Engineer: The target is the SEA domain of human transmembrane protease serine 11A: KKEYYHGSFKILDPQINNNFGQSNTYQLKDLRETTENLVDEIFIDSAWKKNYIKNQVVRLTPEEDGVKVDVIMVFQFPSTEQRAVREKKIQSILNQKIRNLRALPINASSVQVNAMSS

The starting antibody Fv, numbered sequentially along each chain, is: VH: QVQLVQSGAEVKKPGASVKVSCKASGYTSSIYIIHWVRQAPGQGLEWVGWIDMDLGVAFYAQKFRGRVTMTRDTSISTAYMELSRLRSDDTAVYYCARENYDLFTSILAYWGRGTLVTVSS VL: QAVLTQPPSVSGAPGQRVTISCTGSSSNIGAGNFVHWYQQLPGTAPKLLIYGRNYRPSGVPDRFSGSKSGTSASLAITGLQAEDEADYYCQSLDSTSSVFVFGGGTQLTVL

Predicted complex (target, then binder):
């Protein structure tokens, strides 16, 4: 059964606000794709590899020192009975993997994960 | 042109449920978010929640959790919002609105004309 | 209670400049989030007016502009015209909860 989790975190970029909101769609498309690929890699390289299906970046929100990402992560499990435990585990995987990332400077303390109703 | 066509006005009694529809038409991306925003008579805009039209998953404002359900039918590009256990203070115009997914996220760029829901005894 | 605070009403004479304030908190505007503005003419749905840093959709005159500083934002309307009489709403994102937050609305009257 598919389970959906909303995740959020901030990518630190002090120059993003200088360009965001212009007609510079190209750079934001690259950021979305890069972020989606990175989240894929996080879960494919985890204990949840067989349960992970995909993610979708649903929102990129510029802030003064970076971009807040909102993502929906999709997993498949036999039942929904342990959803609260899975929520915390997904949070832990993100926190751990994000601290070691070099591709995007993510504020690890900004990571939040919540299970979604579907 | 993107258009959001909403279902017609509804009159309901307290305790009932209402289901409002929002059909998206025009040339659009296959991935988009539909928001629901309501406006009581003489009042401001109140965000109810959104649904991801591709994944079919929804996010609700805390005030409405437990009473609202958002669904969609991708074959007809239609979003639905169902509000249960209606009260008189749920009387409002219910708008659907679409985010601009490509660049200007967090912006409600396209709006339906609204659906008046009247709850009276 | 609206999350973002706007004055309930403002007024101005034709040709004048008016401003509409929108005050939030450290979790929304103060977190660096942009403020978007919507115009709602009587009996119609809201329409996007100003978004992002200070961008206007096609068809919105350049006499409409937006700014933000700290936890507050402002919509400015110069060269006020009778057709500007409407309700105006600010909107942002709450960074803590990732929910959309609106202002309570400001009724603009053109005298």
């Amino acid at each position: 059964k598919k389970e959906y989790y909303h995740g959020s975190f901030k990518i630190l970029d002090p120059q993003i606000n200088n360009n965001f909101g212009q007609s510079n769609t190209y750079q934001l498309k690259d950021l979305r794709e890069t972020t989606e690929n990175l989240v894929d890699e996080i879960f494919i390289d985890s204990a949840w590899k067989k349960n992970y299906i995909k993610n979708q970046v649903v929102r990129l929100t510029p802030e003064e020192d970076g971009v807040k990402v909102d993502v929906i992560m999709v997993f498949q499990f036999p039942s929904t009975e342990q959803r609260a435990v899975r929520e915390k585990k997904i949070q832990s995987i993100l926190n751990q993997k994000i601290r070691n990332l070099r591709a995007l400077p993510i504020n690890a303390s900004s990571v939040q994960v919540n299970a979604m109703s579907s | 042109q993107v258009q959001l066509v909403q279902s017609g006005a509804e009159v309901k009694k307290p305790g009932a449920s209402v289901k409002v529809s929002c059909k998206a038409s025009g040339y659009t991306s296959s991935i988009y978010i539909i928001h629901w925003v309501r406006q009581a008579p003489g009042q401001g805009l109140e965000w109810v929640g959104w649904i991801d039209m591709d994944l079919g998953v929804a996010f609700y404002a805390q005030k409405f959790r437990g009473r609202v359900t958002m669904t969609r039918d991708t074959s007809i590009s239609t979003a639905y919002m169902e509000l249960s256990r209606l009260r008189s203070d749920d009387t409002a115009v219910y708008y659907c609105a679409r985010e601009n997914y490509d660049l200007f996220t967090s912006i409600l760029a396209y709006w339906g004309r609204g659906t008046l829901v009247t709850v009276s005894s | 209670q609206a999350v973002l605070t706007q004055p309930p009403s403002v007024s101005g004479a034709p040709g004048q400049r008016v401003t509409i304030s929108c005050t939030g908190s450290s979790s929304n505007i103060g977190a660096g989030n942009f403020v978007h503005w919507y115009q709602q003419l009587p009996g119609t749905a809201p329409k996007l007016l100003i978004y992002g840093r200070n961008y206007r959709p096609s068809g919105v005159p350049d006499r409409f502009s937006g700014s933000k500083s700290g936890t507050s934002a402002s919509l400015a309307i110069t060269g006020l015209q009778a057709e500007d009489e409407a309700d105006y709403y600010c909107q942002s994102l709450d960074s803590t909860s990732s929910v959309f937050v609106f202002g309570g609305g400001t009724q603009l009257t053109v005298l």

Analyst: All structures and binding outcomes here come from computed predictions, not measurements.

Engineer: What does the first trial, VH L103P in CDR-H3, do?

Analyst: It is predicted to be damaging. The leucine only grazes target F20, Q22, N24, T25 and L28, yet with proline the complex cannot be modelled reliably. Proline restricts the backbone and removes its amide hydrogen, so it may distort the loop. The starting design remains our reference.

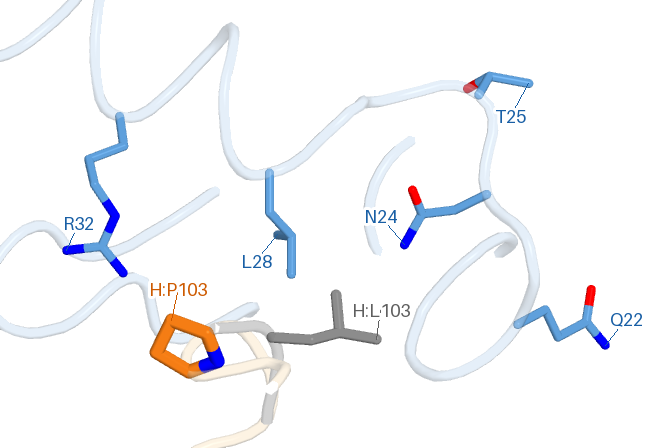
VH L103P near target Q22, N24, T25 and L28, with the old side chain gray, the new one orange and target residues blue. In every panel, a dashed line is a polar contact in that particular model; a bond that most other predictions lack is treated as absent in the text.

Engineer: What about VL S95D, in CDR-L3?

Analyst: Predicted binding is weaker. The serine hydrogen-bonds to target E63, and its backbone to target K68. The aspartate variant has no dependable pose, but a negative charge beside E63 could plausibly turn a hydrogen bond into repulsion.

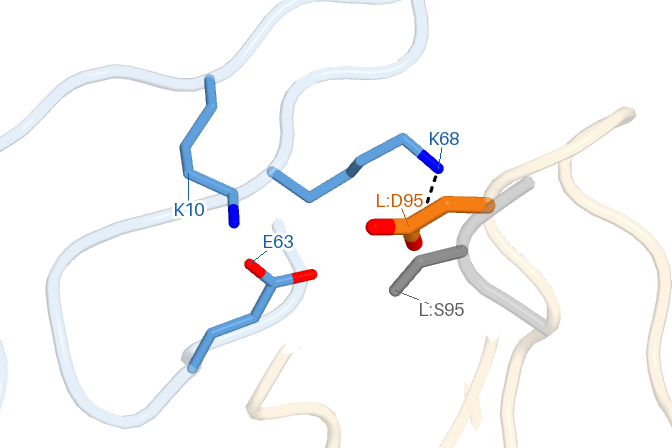
VL S95D with target K10, E63 and K68.

Engineer: And VL L93E, in the same loop?

Analyst: This variant is expected to be a weaker binder. Leucine rests against target T61, whereas glutamate leaves the binding arrangement uncertain. The likely cost is trading nonpolar packing for a charge near acidic target D70.

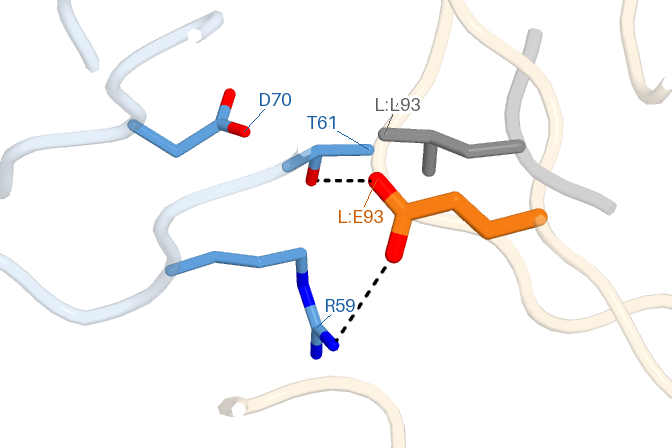
VL L93E with target R59, T61 and D70.

Engineer: How does VL L93Y compare with the reference?

Analyst: Predicted binding is far stronger. Tyrosine keeps the contact with target T61, adds packing against R59 and hydrogen-bonds to D70. Its ring probably fills the space better, while its neutral hydroxyl can pair with an acid that glutamate would repel. This design becomes the reference.

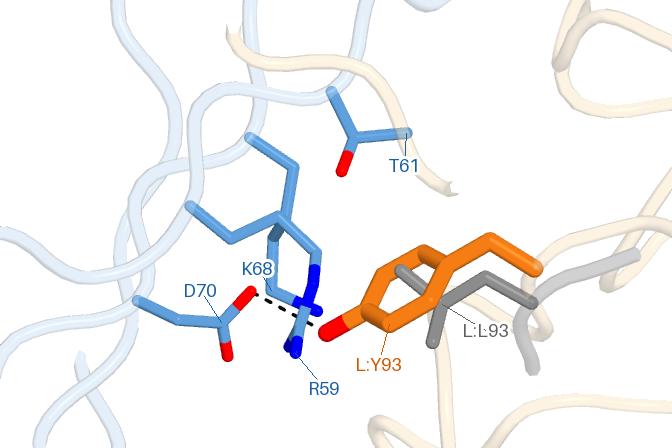
VL L93Y with target R59, T61, K68 and D70.

Engineer: What happens with VH W50E, in CDR-H2?

Analyst: It is predicted to be severely damaging, so tryptophan stays. Its ring lies against target I72, and with glutamate no convincing complex emerges. A smaller, charged side chain is presumably a poor cover for that hydrophobic surface.

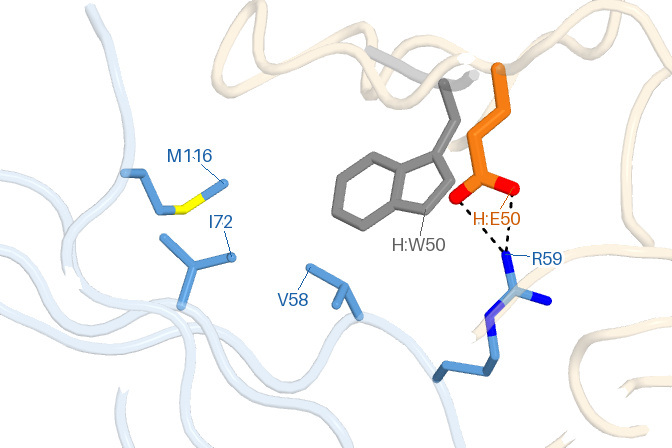
VH W50E with target V58, R59, I72 and M116.

Engineer: And VH V57A, also in CDR-H2?

Analyst: That substitution is predicted to be advantageous. Valine touches target Y4, I72 and M116; alanine keeps Y4 and M116. Nearby, VH A58 gains a backbone-to-backbone hydrogen bond with target S117, VH Y60 meets the same serine, and VH W50 reaches target M116.

The smaller side chain may let the loop settle closer, outweighing the loss of VH Y101's backbone bond to target R32 and VL Y55's packing against target G21. The reference now carries VH V57A and VL L93Y.

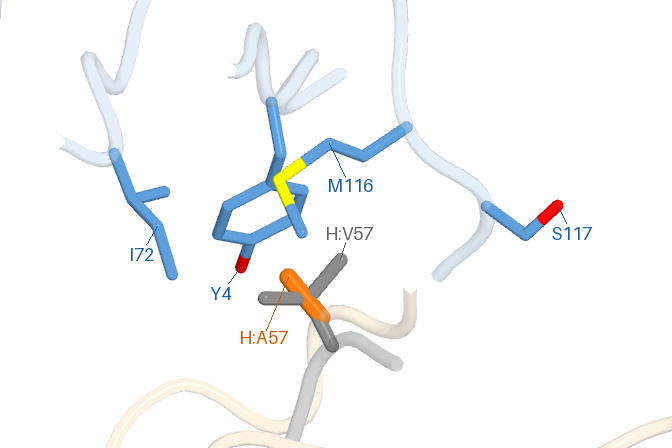
VH V57A with target Y4, I72, M116 and S117.

Engineer: Back in CDR-L3, what does VL S95T give?

Analyst: Weaker predicted binding, so serine is kept. In this reference its backbone hydrogen-bonds to target K68, while threonine only brushes target E63, K68 and Q112. VL T96 also loses its backbone bond to target Q112, and new VH packing does not compensate. With both aspartate and threonine disfavored, the position seems to suit a small, neutral, unbranched residue.

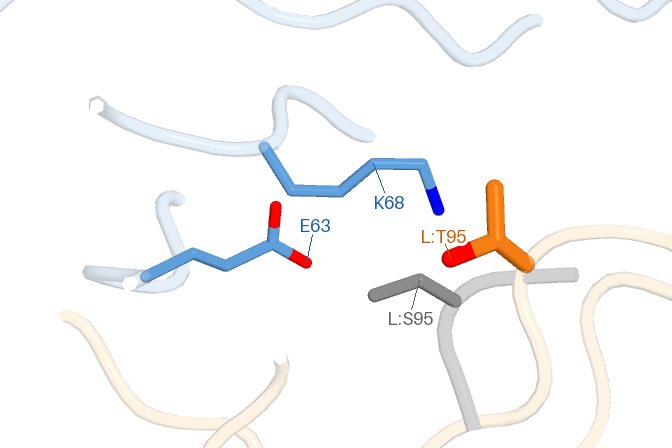
VL S95T with target E63 and K68.

Engineer: How does VL Y55N, in CDR-L2, fare?

Analyst: It is predicted to be damaging and is dropped. Tyrosine skims target F20, G21 and Q22, while asparagine makes no lasting contact. CDR-H3 gains contacts with target Q22, T25 and P62, but the bond from VL T96 to target Q112 disappears. The ring may help seat the antibody, though such faint contacts do not settle the cause.

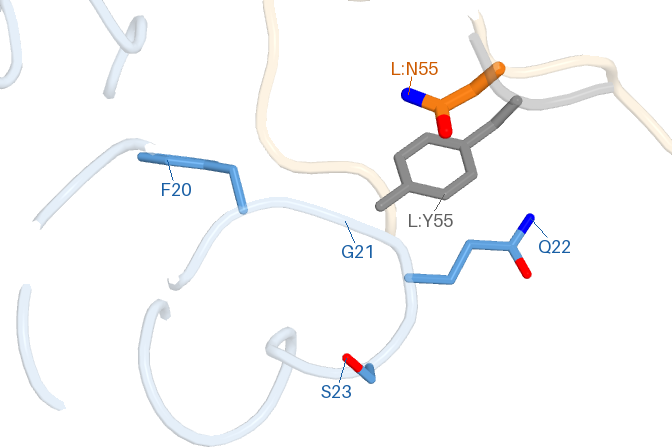
VL Y55N with target F20, G21, Q22 and S23.

Engineer: What about VH F104Y, in CDR-H3?

Analyst: Predicted binding is about the same. Phenylalanine packs against target L28 and L60. Tyrosine keeps L60, adds a backbone bond to it, and both packs and hydrogen-bonds with target R32. However, VH Y101 loses those same interactions with R32, so one residue appears largely to take over another's job. The reference is unchanged.

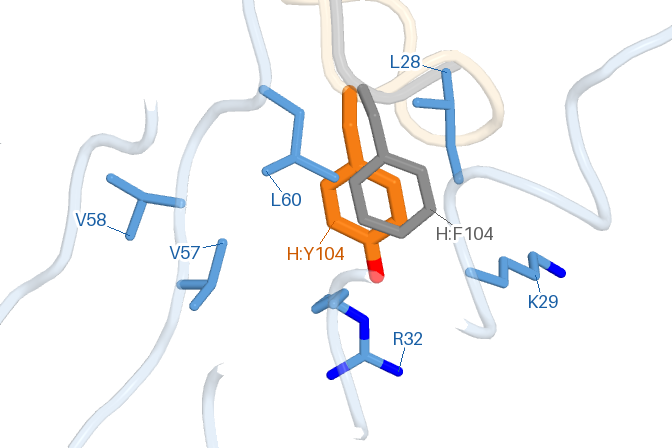
VH F104Y with target L28, R32 and L60.

Engineer: And the same exchange in CDR-L1, VL F34Y?

Analyst: It is predicted to be tolerated, with no clear gain, and is not carried forward. The ring stays against target P62, and tyrosine adds packing with target F20 and a hydrogen bond to N17. Elsewhere, other contacts form, but VH Y101 loses its bond and packing with target R32. The gains and losses may cancel.

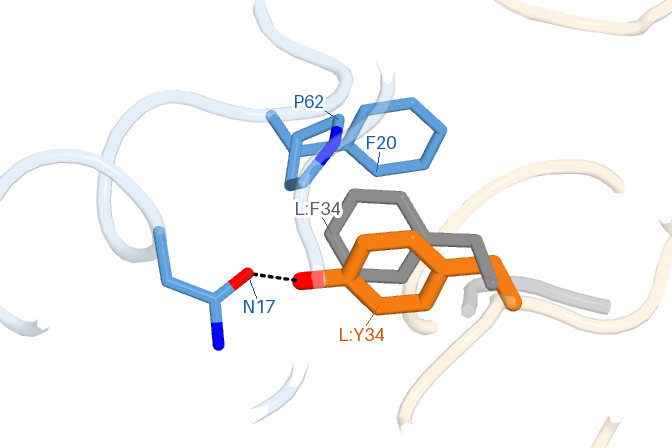
VL F34Y with target N17, F20 and P62.

Engineer: What does VL R53N do in CDR-L2?

Analyst: The variant is expected to be a weaker binder, so arginine stays. It has only a glancing contact with target N17 in the reference, and asparagine has no consistent partner. Hydrogen bonds from VL Y93 to target D70 and VL T96 to target Q112 vanish while CDR-H3 gains contacts. The effect may be indirect, since the local contacts explain little.

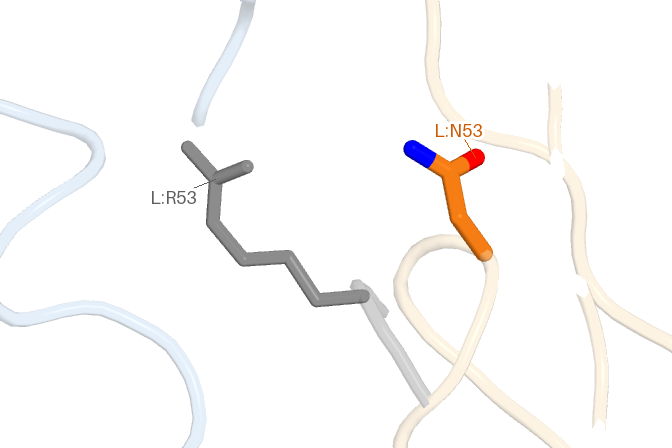
VL R53N with the old binder laid onto the new pose and no target residue close enough to draw.

Engineer: How about VH Y32R, in CDR-H1?

Analyst: Predicted binding is stronger. Tyrosine has no stable contact, whereas arginine hydrogen-bonds to target Q56 and lies against V58. Its long stem and polar tip seem suited to those neighboring nonpolar and polar residues.

Hydrogen bonds also appear from VH S106 to target T61, VL N33 to target K10, and the VL F34 backbone to target E63. Those from VH D54 to target Q56 and VL Y93 to target D70 are lost, so the benefit may reflect a wider adjustment. This becomes the reference.

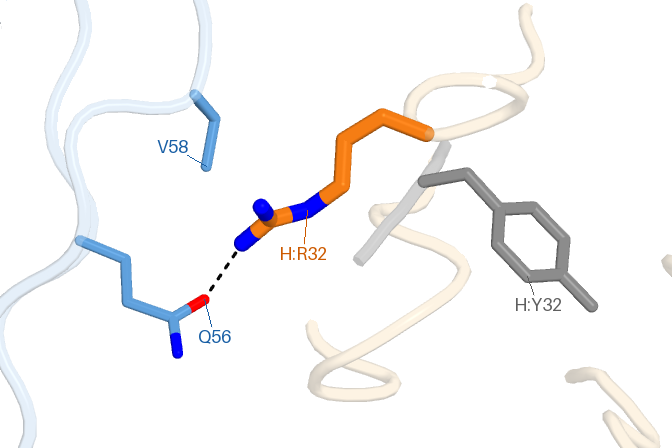
VH Y32R with target Q56 and V58.

Engineer: Returning to CDR-H3, what comes of VH F104I?

Analyst: It leaves predicted binding essentially unchanged, and the reference keeps phenylalanine. The ring contacts target L28, R32 and L60, while isoleucine contacts S23 and L28. Neighboring VH L103 picks up target R32 and V58, though VH S106 loses its bond to target T61. The loop seems able to redistribute its packing around different bulky side chains.

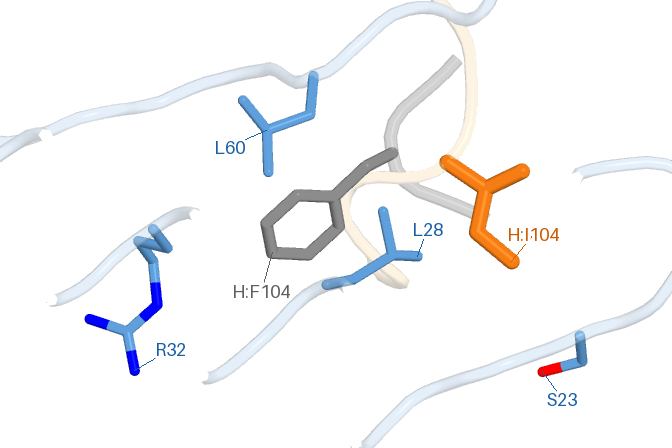
VH F104I with target S23, L28, R32 and L60.

Engineer: And VH S106G, in that loop?

Analyst: Predicted binding is far weaker, so serine is retained. It packs against and hydrogen-bonds to target T61, while the glycine variant cannot be placed with confidence. That bond disappears without evident cost in the VH F104I trial, so lost packing or a more flexible backbone may matter as well.

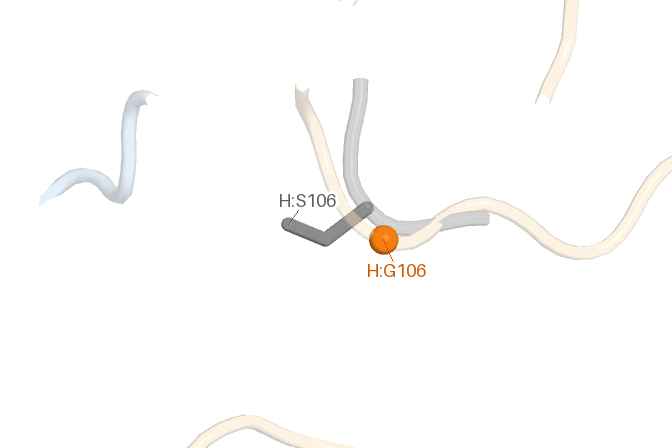
VH S106G with the old binder laid onto the new pose and no target residue near enough to show.

Engineer: Which design is best overall?

Analyst: The one combining VL L93Y, VH V57A and VH Y32R. It is expected to be a far stronger binder than the start, and its interface is modelled with confidence. Its sequence is: VH: QVQLVQSGAEVKKPGASVKVSCKASGYTSSIRIIHWVRQAPGQGLEWVGWIDMDLGAAFYAQKFRGRVTMTRDTSISTAYMELSRLRSDDTAVYYCARENYDLFTSILAYWGRGTLVTVSS VL: QAVLTQPPSVSGAPGQRVTISCTGSSSNIGAGNFVHWYQQLPGTAPKLLIYGRNYRPSGVPDRFSGSKSGTSASLAITGLQAEDEADYYCQSYDSTSSVFVFGGGTQLTVL

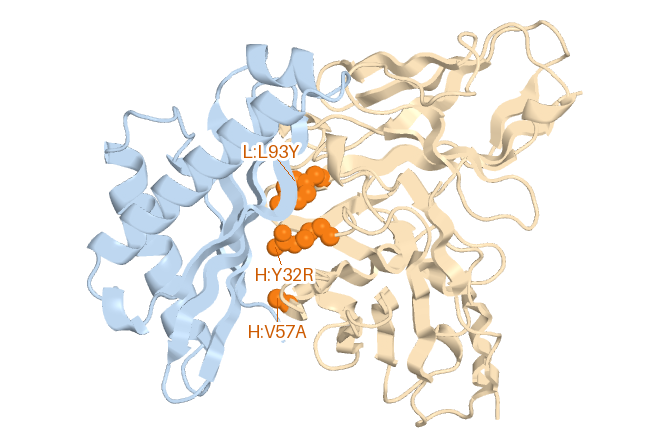
The final complex, with the target pale blue, the binder pale orange and side chains that differ from the start as orange spheres.

Engineer: What does this target want from a binder?

Analyst: The predictions favor a large hydrophobic ring at VH 50 over target H6, I72 and M116, with a small residue at VH 57 beside target Y4 and M116. They favor arginine at VH 32 for target Q56 and V58, and serine at VH 106 and VL 95. Tyrosine is preferred at VL 93, where it ends up against target K68, so its value probably goes beyond the earlier bond to D70.

VH 104 accepts phenylalanine, tyrosine or isoleucine, and VL 34 accepts either of those aromatics. The modelled interface also includes salt bridges from VH E99 to target R59 and VL K68 to target E64, though no trial tests them.

The predictions argue against acidic residues at VH 50, VL 93 and VL 95, threonine at VL 95, proline at VH 103 and glycine at VH 106. They also disfavor shortening VL R53 or VL Y55 to asparagine, even though both touch the target only lightly when replaced.